# Fitting a minibinder to a phage family protein

How does a small protein grip a surface where charged and greasy side chains lie side by side? Our target, a phage family protein (possibly a single domain of it), poses this problem at a site where helices and strands mix isoleucines and tyrosines with acidic and basic residues.

Target sequence: MSNTEQQIEKEIQDKGLNAPRLTPDYIDSKIHAIRYLTGDVSPAFANEDYFSTADKSTPCLTICILTLENGFTVTGESACASPENFDKIIGQKIAYENARNKIWQLEGYLLKEKLYNA

Starting minibinder: RSRAEFKALFSSALDAELAELLAEAFAEAEDDDGEDGPFGGDFSEEELREFLEKFAKDSTLKSMARNELKQGQMSPEDLKELFRSVLAMV

Predicted complex (target, then binder):
Amino acid sequence: MSNTEQQIEKEIQDKGLNAPRLTPDYIDSKIHAIRYLTGDVSPAFANEDYFSTADKSTPCLTICILTLENGFTVTGESACASPENFDKIIGQKIAYENARNKIWQLEGYLLKEKLYNA
Amino acid sequence: RSRAEFKALFSSALDAELAELLAEAFAEAEDDDGEDGPFGGDFSEEELREFLEKFAKDSTLKSMARNELKQGQMSPEDLKELFRSVLAMV
């Protein structure tokens, strides 16, 4: 392979491959911390009972808070129709996926901007 | 069951990083009880293999668990809840 072809390949890779590809693993690498809340600012999150009463529908709510490696935060939510159908892990899974989808959007915008300005 | 034995089992279906993390968590939970099975005899070997089969198929659960485990945010009780919930999945 000639030196010119190697330079062209490097430039193509720099323009297209120096920007990270959006893969599930890449998106997950951006997550620094995970926190979950249930209910109306539930005691598990606040550690104090300033919020001593909650609507019955609020216990079916799960909020996932993702802190990204750069300190930015995103959230996702899930809800069930009644407390009897509540499953902690399923609620967390849905809320996590909804929060994680926002990272996909943020990273997609960043990649587009990088390619536009290249 | 030791961490190495858990790791060997989990490596059959999970990538190396997740298998290591999960093996450490299961070993820690088992040490608290000192009994047969992964949680002091609460669950059988068959249930553990069923958990692995279902967990390995769910990319969202794997992603979720990986991040929680890397941050040291999965207590033995959290692991039990994950285990039970996964076994209940279709």

All structures and effects described here are computed predictions, and none has been checked by experiment.

The binder approaches through its fourth and fifth helices. Every swap is made in the binder, and each variant is compared with the reference, meaning the best design so far.

## D58L+L61N

Binder D58, in a loop, forms a salt bridge with target K93, while L61 in helix 4 rests against the same lysine. If the binder undergoes D58L+L61N, its complex is predicted to form less readily. No reliable binding arrangement emerges. Losing either the charge pair or the nonpolar contact could be responsible, and the starting design remains the reference.

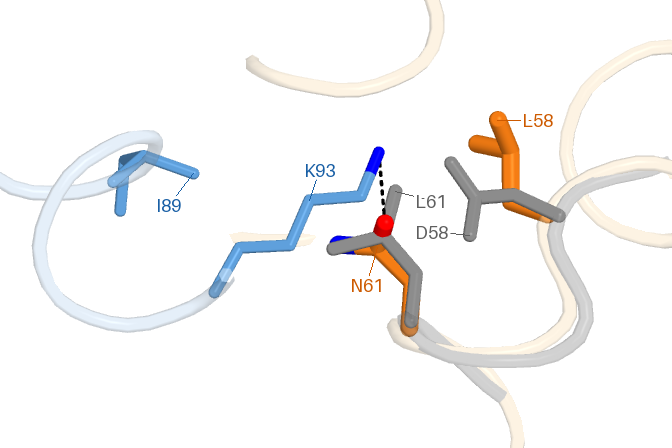
D58L+L61N near target I89 and K93, with old side chains in gray, new ones in orange and target residues in blue. Each close-up shows one of several predicted models, with close polar atoms joined by dashes; the discussion ignores those that don't recur across predictions.

## L61I

Here the leucine touching target K93 becomes its isomer. L61I is likely, by the model, detrimental to binding, and is dropped. The binder's placement becomes uncertain. Isoleucine branches closer to the backbone, so shape or helix preference may matter beyond greasiness.

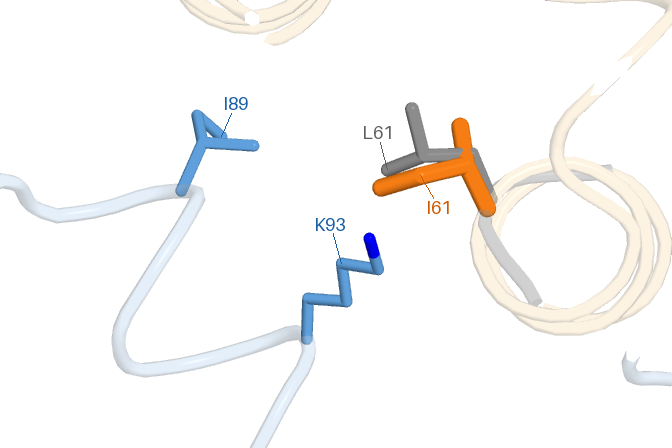
L61I beside target I89 and K93.

## M64L

Binder M64, in helix 4, nestles against target Q92, K93 and Y96. Compared with the reference, M64L produces looser predicted binding, so methionine stays. There are no dependable new contacts to inspect, but a flexible, unbranched chain plausibly reaches where the shorter, forked leucine cannot.

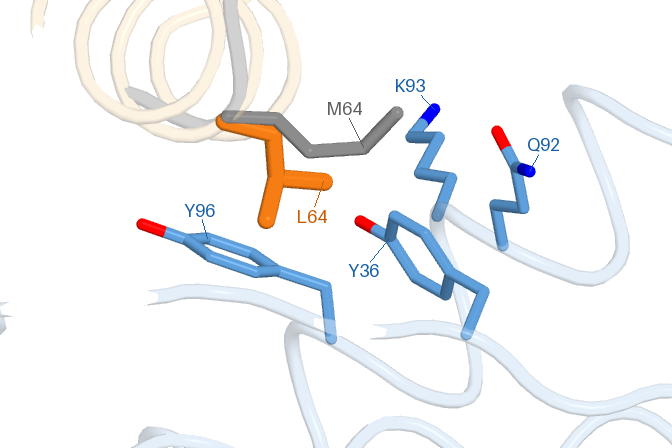
M64L, laid onto the earlier design's pose, with target Y36, Q92, K93 and Y96.

## S63G

Binder S63, also in helix 4, hydrogen-bonds to target D28 and Y96. The model says S63G weakens the interface, and serine is kept. The complex has no settled geometry. Glycine both removes the hydroxyl and tends to loosen helices, and either could account for this.

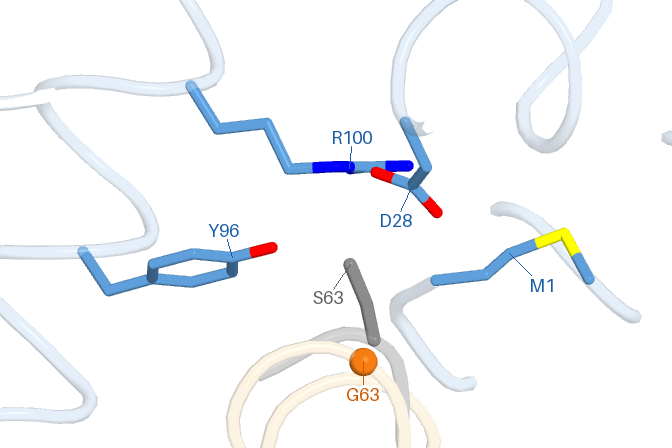
S63G with target M1, D28, Y96 and R100.

## E68W

From helix 4, binder E68 makes a hydrogen bond to target Y36. With E68W, predicted affinity is diminished, and the reference stands. The model cannot place this variant with confidence. Perhaps the rigid indole is too bulky to make up for the lost bond.

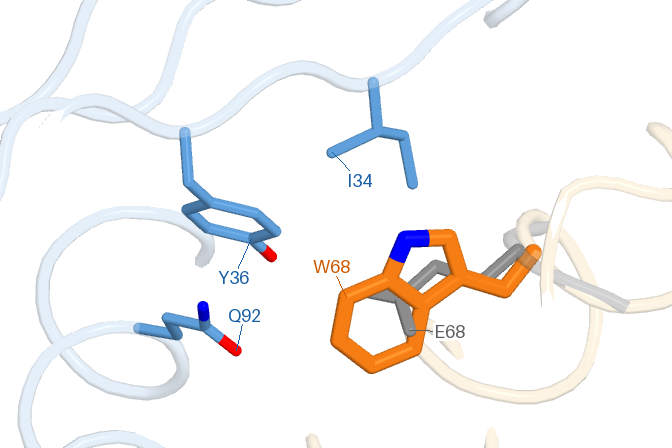
E68W among target I34, Y36 and Q92.

## D58L

Now the loop aspartate that pairs with target K93 is swapped alone. With D58L, the complex is expected to form less readily, so aspartate remains. No trustworthy pose results. Since binder L61 is unchanged, we can infer that the aspartate matters in itself, probably through its charge.

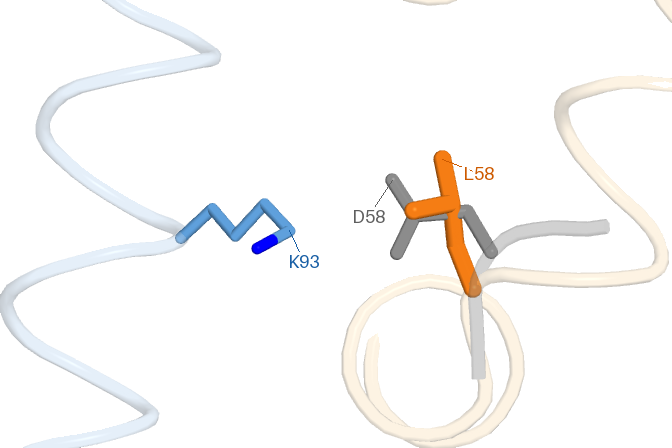
D58L next to target K93.

## T60V

Binder T60, early in helix 4, leans on target K93. T60V is predicted to be highly beneficial for binding, and becomes the reference. V60 touches target K93 and E97, while binder S63 gains a hydrogen bond to target R100. Valine keeps threonine's shape but trades its hydroxyl for a methyl. That probably suits the carbon stems of these charged target residues and avoids the cost of stripping water from a hydroxyl.

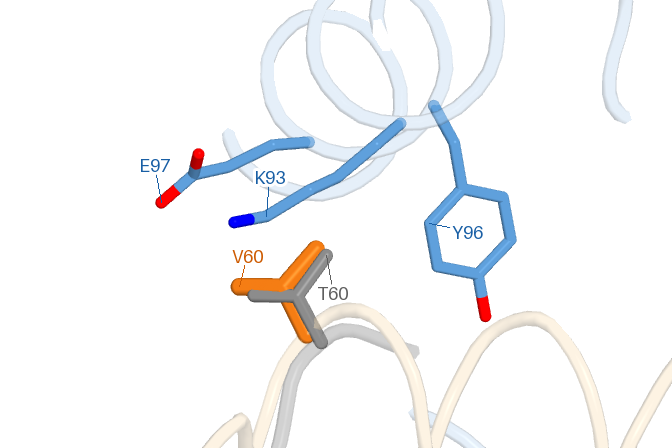
T60V with target K93, Y96 and E97.

## E53R+Q73V

Binder E53, in helix 3, has no lasting contact with the target, whereas loop residue Q73 hydrogen-bonds to the backbone of target I34. E53R+Q73V produces tighter modelled binding, and both swaps are carried forward. Neither new side chain engages the target consistently, but binder D78 gains a salt bridge with target K88. The benefit may be indirect, and we cannot assign it to either swap.

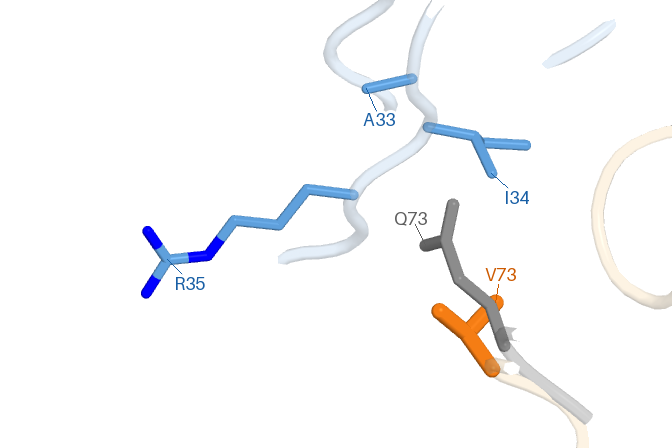
Q73V near target A33, I34 and R35.

## V60E

Binder V60 lies against target K93 and E97. According to the model, V60E greatly weakens the interface, so valine stays. The binder no longer docks in a definite way. Glutamate could in principle pair with the lysine, but it probably suffers from repulsion by target E97 and from bringing charge into a nonpolar contact.

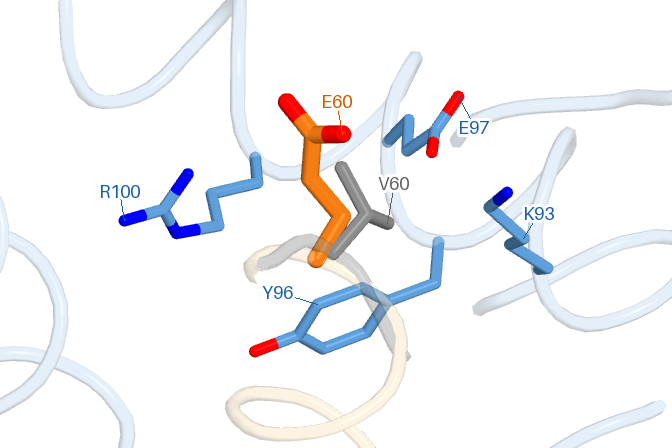
V60E with target K93, Y96, E97 and R100.

## N67D+D78S

Binder N67, in helix 4, touches target I31, and D78, in helix 5, pairs with target K88. For N67D+D78S, computed affinity falls far below the reference, and the pair is discarded. D67 meets target I34 and hydrogen-bonds to target Y96, S78 finds no regular partner, and binder S63 loses side-chain bonds to target Y96 and R100. Charge beside isoleucines, the missing salt bridge, or both may be at fault.

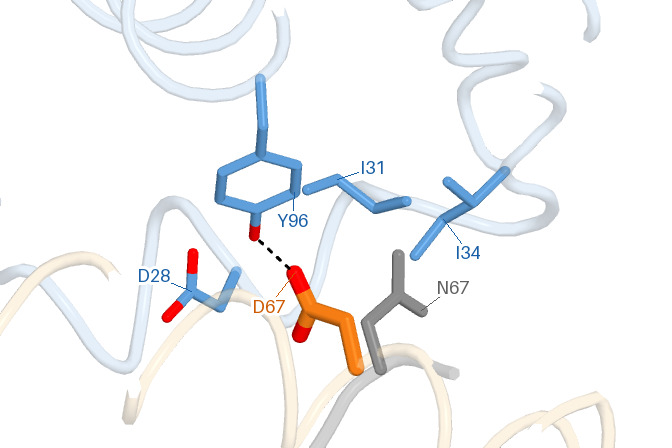
N67D with target D28, I31, I34 and Y96.

## L61F+M64I

Binder L61 and M64 both contact target K93, and M64 also reaches target Q92 and Y96. If the binder takes on L61F+M64I, the complex is predicted to form much less readily, so neither is kept. No credible arrangement is found. We cannot separate these swaps, but the earlier single changes also suggest that these positions are sensitive to shape.

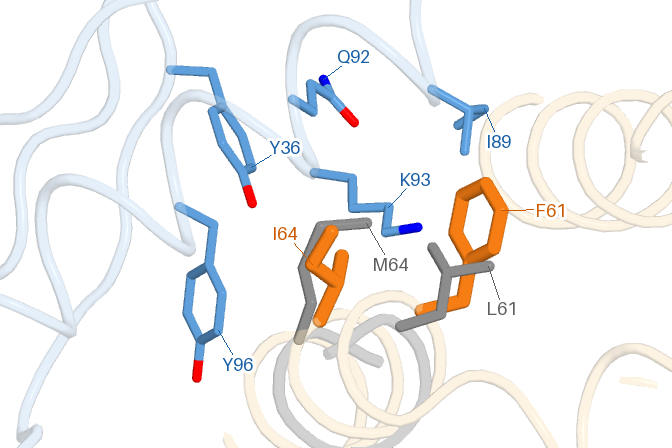
L61F+M64I, laid onto the earlier design's pose, with target Y36, I89, Q92, K93 and Y96.

## N67L+E68M

Binder N67 sits against target I31, while E68 touches target I34 and hydrogen-bonds to target Y36. N67L+E68M is likely, in the model, beneficial for binding, and becomes the reference. L67 covers target I31 and I34, and M68 lies along target I34 and Y36. Binder V60 now reaches target Y96, although binder S63 loses its backbone bond to that tyrosine and its bond to target R100. Matching a greasy patch seems to outweigh the lost hydrogen bonds, with the credit belonging to the pair.

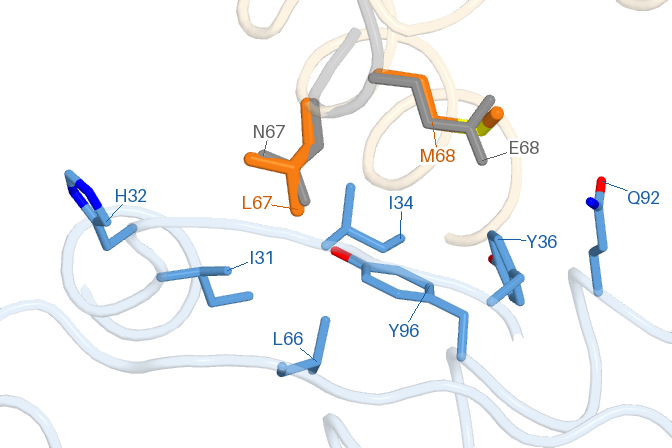
N67L+E68M with target residues including I31, I34, Y36 and Y96.

## L61E

This variant puts an acid in place of the leucine that contacts target K93. L61E produces looser predicted binding, and leucine is retained. E61 does form a salt bridge with that lysine, but binder E81 loses its bridge to target K88, and binder S85 its hydrogen bond to target D87. The new charge pair may come at the price of disturbing helix 5.

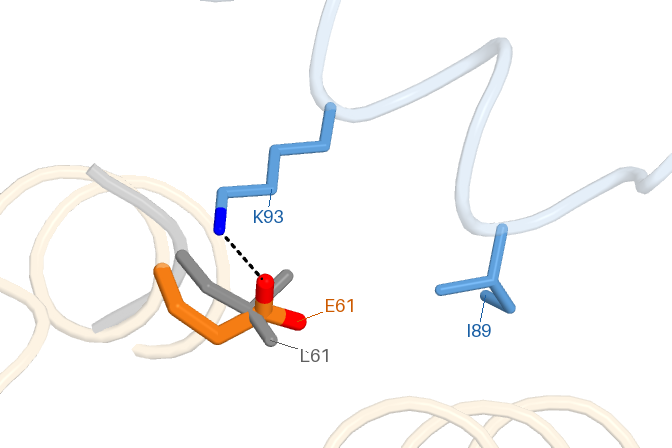
L61E beside target I89 and K93.

## S59L+L67I

In helix 4, binder S59 makes no persistent target contact, while L67 spans target I31 and I34. The model says S59L+L67I weakens the interface severely, so the reference holds. The bound position is unresolved. Isoleucine may fit the patch poorly, or losing serine may unsettle the start of the helix.

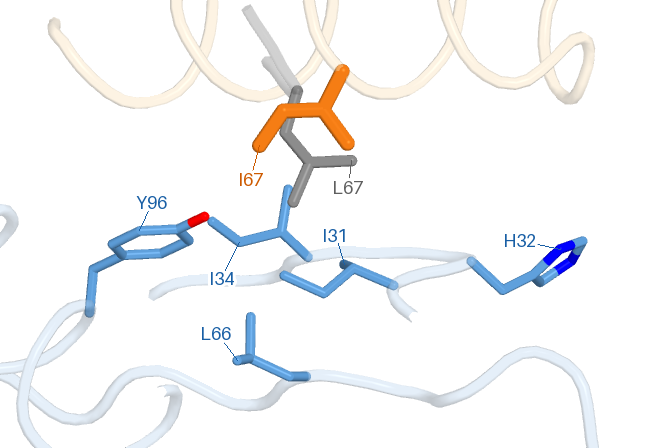
L67I with target I31, H32, I34, L66 and Y96.

## E28A

Binder E28, in helix 2, has no stable partner on the target. With E28A, predicted affinity is roughly retained, and the reference is unchanged. Alanine finds no partner either, which suggests that this position contributes little to the interface.

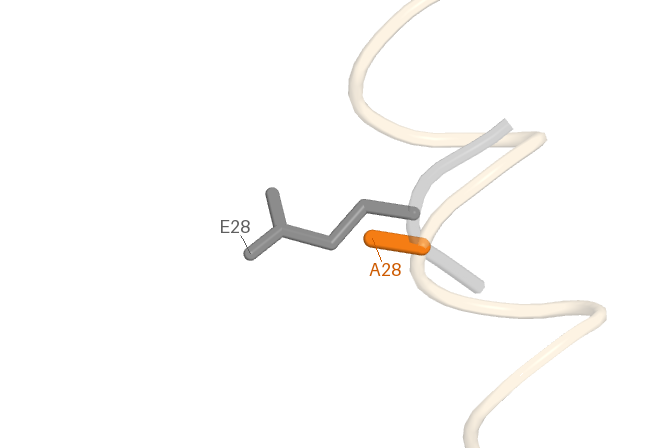
E28A, with no target residue near enough to draw.

## R1S+A13Y

Neither binder R1, at the chain's start, nor A13, in helix 1, touches the target consistently. After R1S+A13Y, the complex is expected to form about as readily, and the swaps are not adopted. The new side chains also stay out of the interface, which probably explains the result.

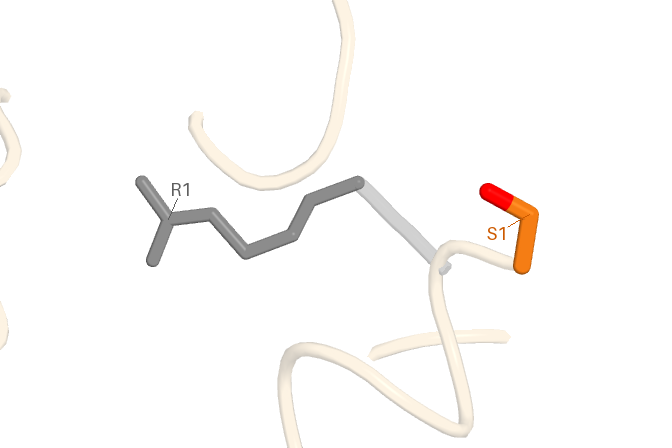
R1S, with the old binder laid onto the new pose and no target residue near enough to draw.

## What this target wants from a binder

The best design carries E53R+T60V+N67L+E68M+Q73V. It is predicted to bind far better than the start, and its interface is modelled with confidence.

Final sequence: RSRAEFKALFSSALDAELAELLAEAFAEAEDDDGEDGPFGGDFSEEELREFLRKFAKDSVLKSMARLMLKQGVMSPEDLKELFRSVLAMV

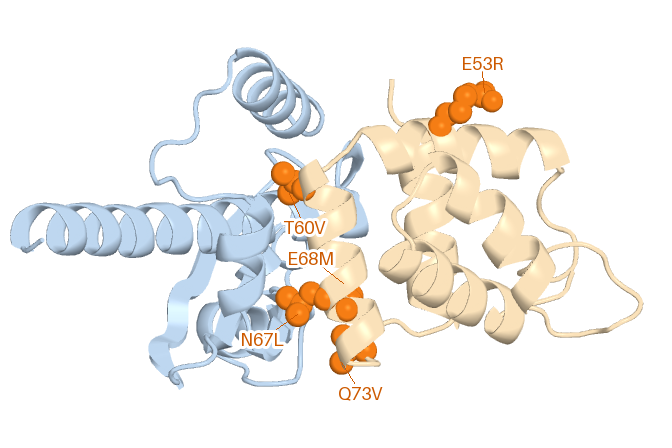
The final complex, with the target in pale blue, the binder in pale orange and side chains that differ from the start as orange spheres.

The predictions favor a largely nonpolar face on helix 4. Binder V60, L61 and M64 gather around target K93, with V60 and M64 also touching target Y96. Among the residues tried, that means compact valine at 60, leucine at 61 and flexible methionine at 64. Binder L67 and M68, favored as a pair, extend the face over target I31, I34 and Y36.

Around it, the predictions favor polar anchors: an acid at binder position 58 for target K93, and a hydroxyl at 63 for target D28 and Y96. On helix 5, binder D78 and E81 pair with target K88, binder S85 bonds to target D87, and binder L82 contacts target I89, though none of these helix 5 positions is varied alone.

The predictions argue against an acid at binder position 60 or 61, glycine at 63 and tryptophan at 68. Aspartate and isoleucine at 67 are suspect, but each appears only alongside another swap. Finally, avoid treating hydrophobic residues as interchangeable: at 61 and 64, even conservative swaps weaken modelled binding.